Substitutions in a minibinder against a Vibrio helix-turn-helix transcriptional regulator

The target was a helix-turn-helix transcriptional regulator from Vibrio.

Target sequence: LLFREKLNERKMLSCVVFEKKVYDVVKNDITKKWSLEDVCKLTYTSESTLKRKLKDTGSSLSKIILNVRINHAANLLKKTRLSVEEVSSQSGFSSSSYFCKKFRERYGLSPMQFRRKFTR

Starting binder sequence: GTYVEEITINADKDISFSSILSTAMDILKNLQEENGIDPKAEGKAIVRVKFDFEGEDYTMTASPQKDGTVKLVIYEKDDKLEITISQ

Co-folded model of the target and the binder:
Amino acid sequence: LLFREKLNERKMLSCVVFEKKVYDVVKNDITKKWSLEDVCKLTYTSESTLKRKLKDTGSSLSKIILNVRINHAANLLKKTRLSVEEVSSQSGFSSSSYFCKKFRERYGLSPMQFRRKFTR
Amino acid sequence: GTYVEEITINADKDISFSSILSTAMDILKNLQEENGIDPKAEGKAIVRVKFDFEGEDYTMTASPQKDGTVKLVIYEKDDKLEITISQ
Repeated sequence: LLFREKLNERKMLSCVVFEKKVYDVVKNDITKKWSLEDVCKLTYTSESTLKRKLKDTGSSLSKIILNVRINHAANLLKKTRLSVEEVSSQSGFSSSSYFCKKFRERYGLSPMQFRRKFTR
Repeated sequence: GTYVEEITINADKDISFSSILSTAMDILKNLQEENGIDPKAEGKAIVRVKFDFEGEDYTMTASPQKDGTVKLVIYEKDDKLEITISQ
């Protein structure tokens, strides 16, 4: 039982490290329309391996892309005076309404509410 | 002085635990860059993320270490879990 617990911890950490690698790849070009093939090339993995490793942590490439973009938008809201529309566009969202919905889902605040809270 | 950034996120069904760790590390990197802090400087920057996961409340801290890694500490009531990850 203890041996199995240690094995599971190693697998979990390996998957966390891999997901971070994918996150960093996407972060290097946030607005790019990332495909599985693009990420596979940069992480030196097959599509089946990439999908499996991300699924093991409850994630996917699309979820990671969204996470990178939402986090980038939060940073822009704190650091700049860009309009919400400009933040959405510069974070890689094609729809400001979709952006605002996902942002509120993540932070419990609209983009403007978030900005007000973190720039005073 | 120490720069501290605290944020609360809704970690419902749409974000993985691993993505929360990546988010904390990203916030730390941005905090360091914004304030001109060396990535290896201990005690100058810390990030605290409050989140719910699978119905329980957690607090995660992210702080840099001299070797260039990040120490992630996750608190649940009286327990804690430490993870060290390369930047």

All structures and changes in binding described here were computed, and none was measured.

Trial 1 made the substitution Asp14Glu in a binder loop, where the aspartate only grazed target Lys63. Computed binding was essentially unchanged, and the starting design remained the incumbent. The longer glutamate formed a salt bridge with target Lys102 but also lay near the like charge of target Glu105, so attraction and repulsion may have cancelled.

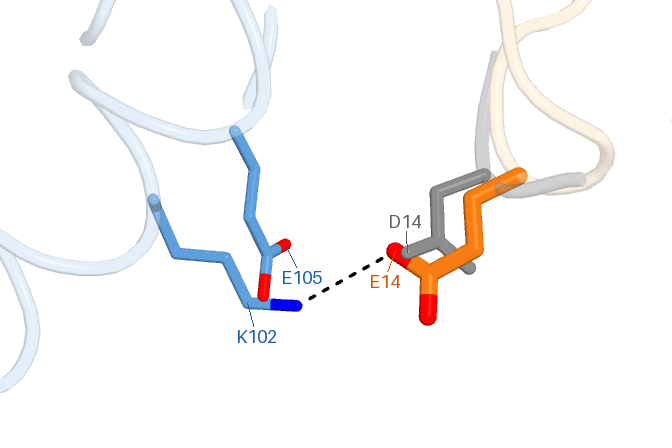
Asp14Glu with target Lys102 and Glu105, showing the old side chain in gray, the new one in orange and target residues in blue. Throughout, dashed lines are the polar contacts of just the one model drawn; only those that persist from model to model count as bonds in the text.

Trial 2 tested Asp26Met in the binder's helix. The aspartate lay against target Tyr23 and Lys27, hydrogen bonding to the former and forming a salt bridge with the latter. Computed binding went down sharply, and the variant was dropped. It could not be placed reliably on the target, so its contacts are unknown. Methionine is uncharged and a poor hydrogen bond acceptor, and probably could not replace these polar interactions.

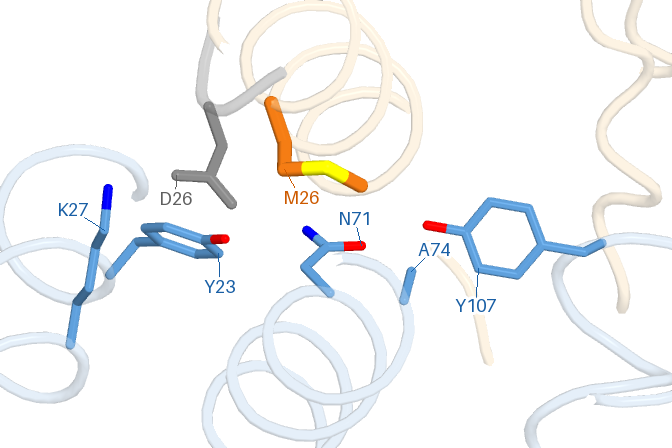
Asp26Met with target Tyr23, Lys27, Asn71, Ala74 and Tyr107.

In trial 3, Lys13Phe replaced a loop lysine in marginal contact with target Lys63. The variant ranked level with the incumbent and was not kept. The ring rested against target Glu105, while binder Asn10 lost its hydrogen bond to that residue's backbone and binder Ser18 lost contact with target Val16. These losses may have offset the new packing.

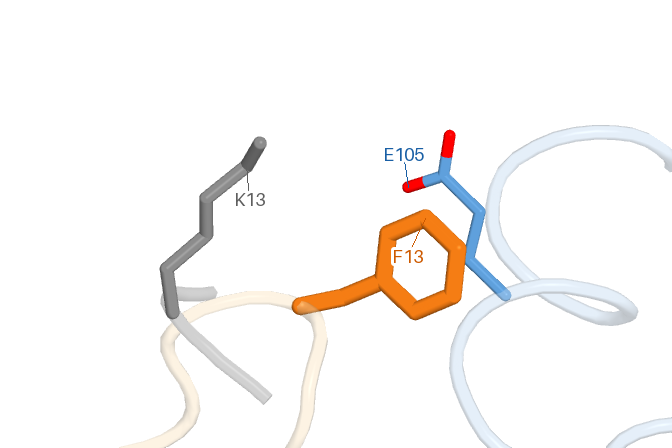
Lys13Phe with target Glu105, the old binder superimposed on the new pose.

Trial 4 introduced Ile85Leu in the binder's fifth strand, where the isoleucine lay against target Lys20. Computed binding went up, and this variant became the incumbent. Leucine touched the same lysine, and elsewhere binder Asp14 gained a salt bridge with target Lys102. Moving the side chain's branch point outward may have improved the fit, although the local contacts do not explain the gain.

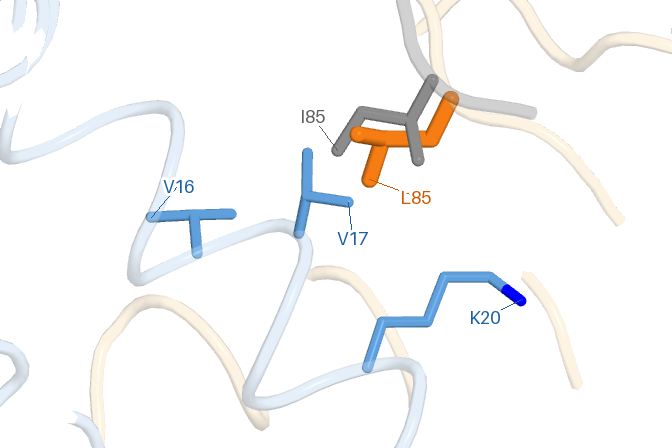
Ile85Leu with target Val16, Val17 and Lys20.

Trial 5 made Asp79Glu in the same strand, at an aspartate that formed a salt bridge with target Arg4. The ranking hardly moved, and the incumbent stood. Glutamate made the same bridge, suggesting that the flexible arginine could accommodate an acid of either length.

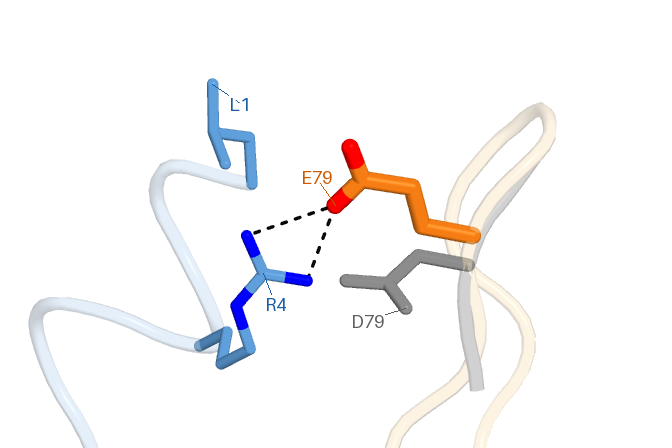
Asp79Glu with target Leu1 and Arg4.

In trial 6, Ser19Gly was placed in the binder's helix. The serine hydrogen bonded to target Glu19 and, through its backbone, to target Asn67. The variant ranked higher and became the incumbent, now carrying Ser19Gly/Ile85Leu. Glycine kept only the backbone bond, while binder Ser18 gained a hydrogen bond to the backbone of target Val16 and binder Glu34 a salt bridge with target Arg120. Glycine usually destabilizes a helix, but removing the side chain may have let this one settle better against the target.

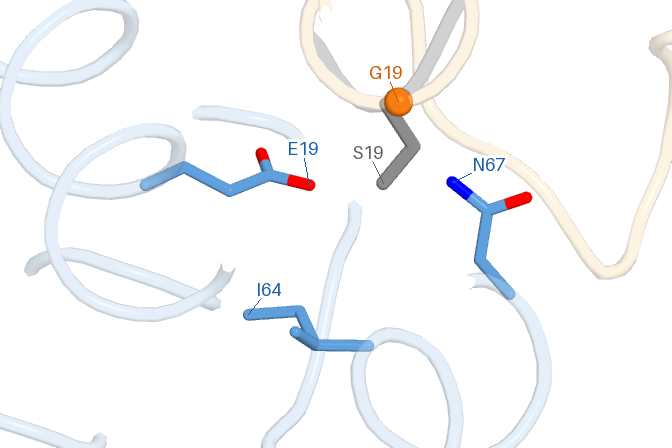
Ser19Gly with target Glu19, Ile64 and Asn67.

Trial 7 tested Glu6Tyr in the first strand, where the glutamate only brushed target Phe118. Computed binding held steady, and the substitution was left out. Tyrosine made equally little contact, probably because this position lies at the margin of the interface. Elsewhere, binder Asp12 paired with target Arg106 but approached target Glu105, binder Ile9 left target Tyr107, and the bridge to target Arg120 was lost.

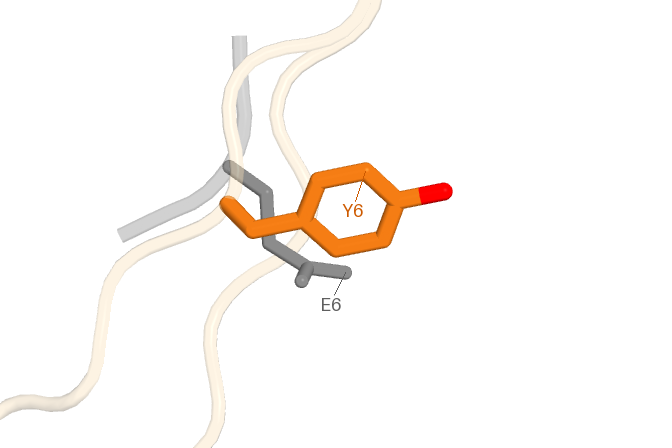
Glu6Tyr, with no target residue close enough to be drawn.

Trial 8 introduced Leu81Val at a fifth-strand residue that rested on target Leu7. The variant ranked alongside the incumbent, which was retained. The shorter valine lay against target Arg4 instead. Other shifts included new contacts from binder Ile74 to target Phe3 and from binder Glu54 to target Lys6, and loss of the bridge to target Arg120. The interface appeared able to trade contacts here at little cost.

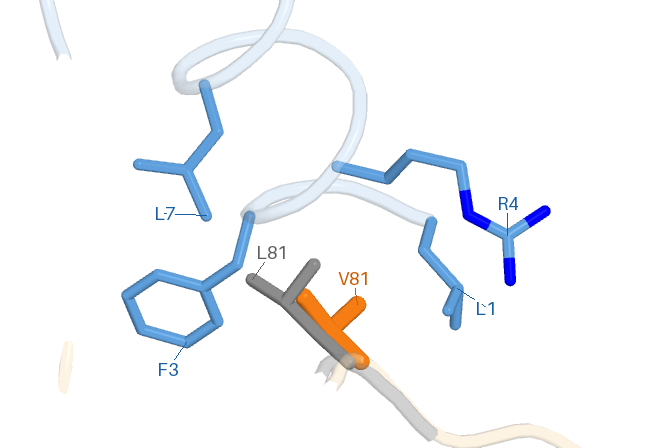
Leu81Val with target Leu1, Phe3, Arg4 and Leu7.

In trial 9, Tyr58Phe removed the hydroxyl from a third-strand tyrosine that touched target Phe3. There was no appreciable change in computed binding, and tyrosine was kept. Phenylalanine made no consistent contact with the target, which suggests that the original aromatic contact contributed little.

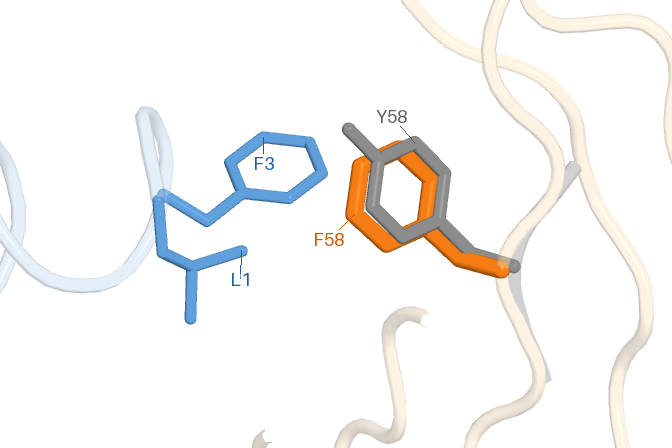
Tyr58Phe with target Leu1 and Phe3.

Trial 10 made Asp26Glu at the helix aspartate that bonded to target Tyr23 and Lys27. The variant ranked about the same and was not adopted. Glutamate kept the packing and salt bridge with Lys27 but lost the contacts with Tyr23. Binder Ser16 reached target Ser59, while binder Glu34 parted from target Lys79 and Arg120. Taken with the methionine result, this suggests that negative charge mattered more at position 26 than the bond to the tyrosine.

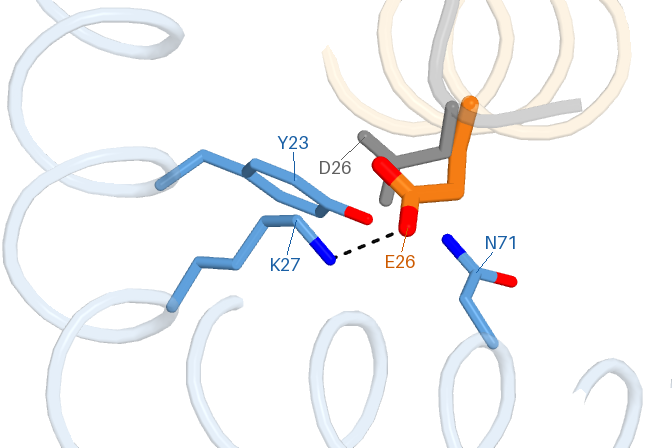
Asp26Glu with target Tyr23, Lys27 and Asn71.

Trial 11 applied Asp14Glu to the current incumbent, in which the aspartate touched target Leu66 and paired with target Lys102, close to target Glu105. Computed binding stayed level, so the incumbent was unchanged. Glutamate lost the Leu66 contact but kept both charged neighbors, probably leaving the electrostatic balance much as it was.

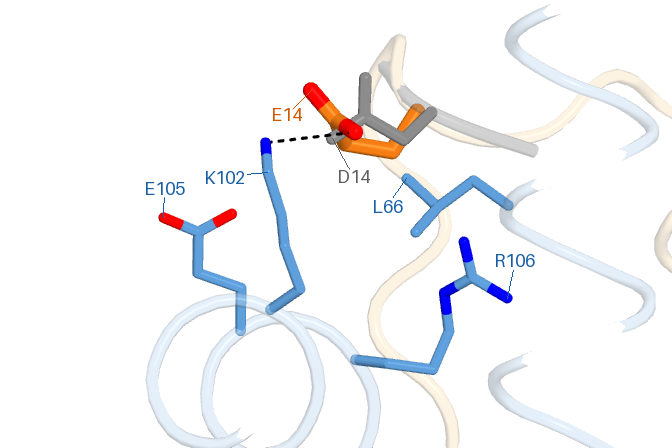
Asp14Glu with target Leu66, Lys102, Glu105 and Arg106.

In trial 12, Lys80Glu reversed the charge of a fifth-strand residue that had no persistent target contact. The variant ranked neither higher nor lower and was set aside. The new residue hydrogen bonded to target Arg4 through its backbone, and several charged contacts shifted elsewhere. The carboxylate itself found no partner, which may be why the reversal mattered so little.

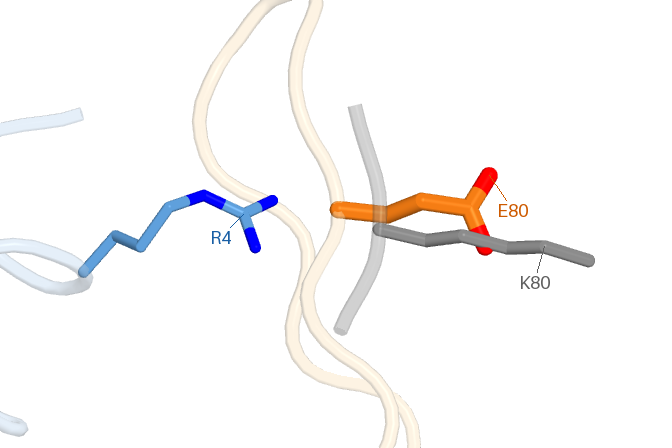
Lys80Glu with target Arg4.

Trial 13 tested Tyr58Trp, enlarging the binder ring that lay against target Phe3. Computed binding was much as before, and the incumbent stayed. Tryptophan only skimmed target Arg4, against which binder Asp79 now packed. The similar ranking of tyrosine, phenylalanine and tryptophan implies little preference among aromatic side chains here.

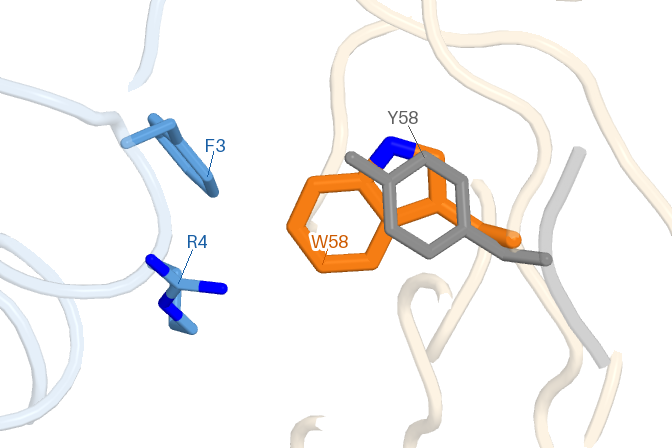
Tyr58Trp with target Phe3 and Arg4.

Trial 14 repeated Asp79Glu, this time in an incumbent whose aspartate made no stable target contact. The two designs ranked about equally, and aspartate was retained. Glutamate touched target Leu1 and formed a salt bridge with target Arg4, while the bridge to target Arg120 disappeared. Exchanging one ion pair for another probably brought little net benefit.

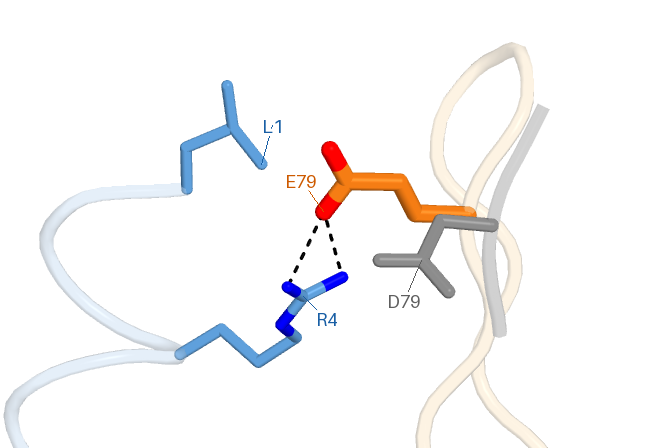
Asp79Glu with target Leu1 and Arg4.

Trial 15 introduced Ile15Asp in the loop before the binder's helix, where the isoleucine sat against target Asn67 and Arg106. Computed binding went down, and the variant was discarded. Aspartate hydrogen bonded to Asn67 and formed a salt bridge with Arg106. Some contacts were gained elsewhere, but the bonds from binder Ser18 and Glu34 to target Val16 and Arg120 were lost. The new polar interactions probably did not repay the loss of nonpolar packing and the cost of stripping water from a carboxylate.

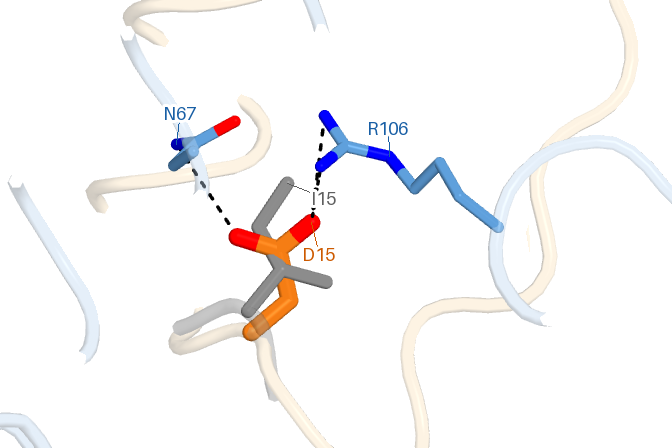
Ile15Asp with target Asn67 and Arg106.

In trial 16, Ser22Phe replaced a helix serine that touched target Tyr23. The variant ranked higher and became the incumbent. The ring kept that contact and extended across target Val16, Glu19 and Lys20. Among other adjustments, binder Ile9 moved from target Tyr107 to Arg106, and binder Ser18 lost its bond to the backbone of target Val16. The gain probably came from covering a helical surface that serine was too small to reach, including the nonpolar stems of charged side chains.

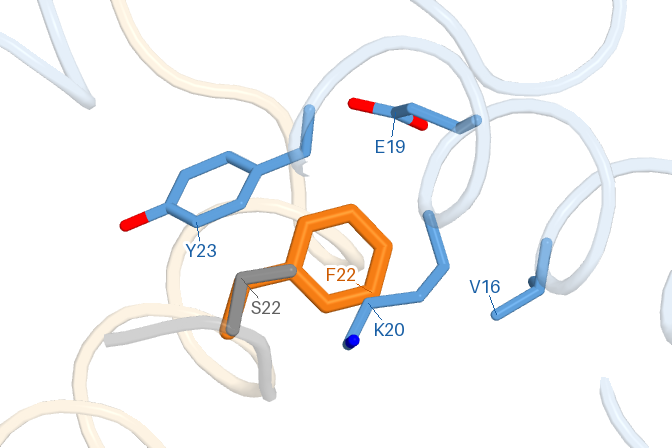
Ser22Phe with target Val16, Glu19, Lys20 and Tyr23.

The best design overall carried Ser19Gly/Ser22Phe/Ile85Leu. It ranked far higher than the starting design, and its interface was predicted with confidence.

Final binder sequence: GTYVEEITINADKDISFSGILFTAMDILKNLQEENGIDPKAEGKAIVRVKFDFEGEDYTMTASPQKDGTVKLVIYEKDDKLEITLSQ

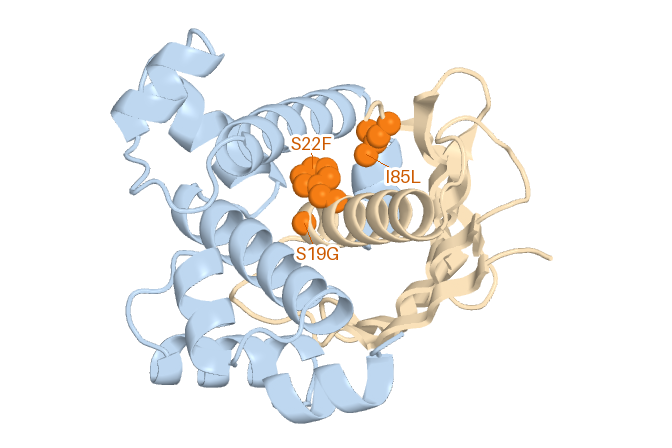
The final complex, with the target in pale blue, the binder in pale orange and the side chains that differ from the start as orange spheres.

Overall, the predictions favored a binder helix with glycine at position 19 beside target Asn67, a large aromatic side chain at 22 over target Val16, Glu19, Lys20 and Tyr23, and an acid of either length at 26 facing target Lys27. Outside the helix, they favored a nonpolar side chain at binder position 15 against target Asn67 and Arg106, and leucine over isoleucine at 85, which lay against target Val16 in the final model. That model also joined binder Glu5, Ile7, Asn10 and Thr23 to target Lys78, Tyr107, Arg106 and Asn71, respectively, although these positions were not varied. The substitutions tried at binder positions 6, 13, 14, 58, 79, 80 and 81 left computed binding about the same, even when they added a salt bridge. The changes that the predictions disfavored were replacing the acid at 26 with a nonpolar side chain and putting an acid in place of the nonpolar side chain at 15.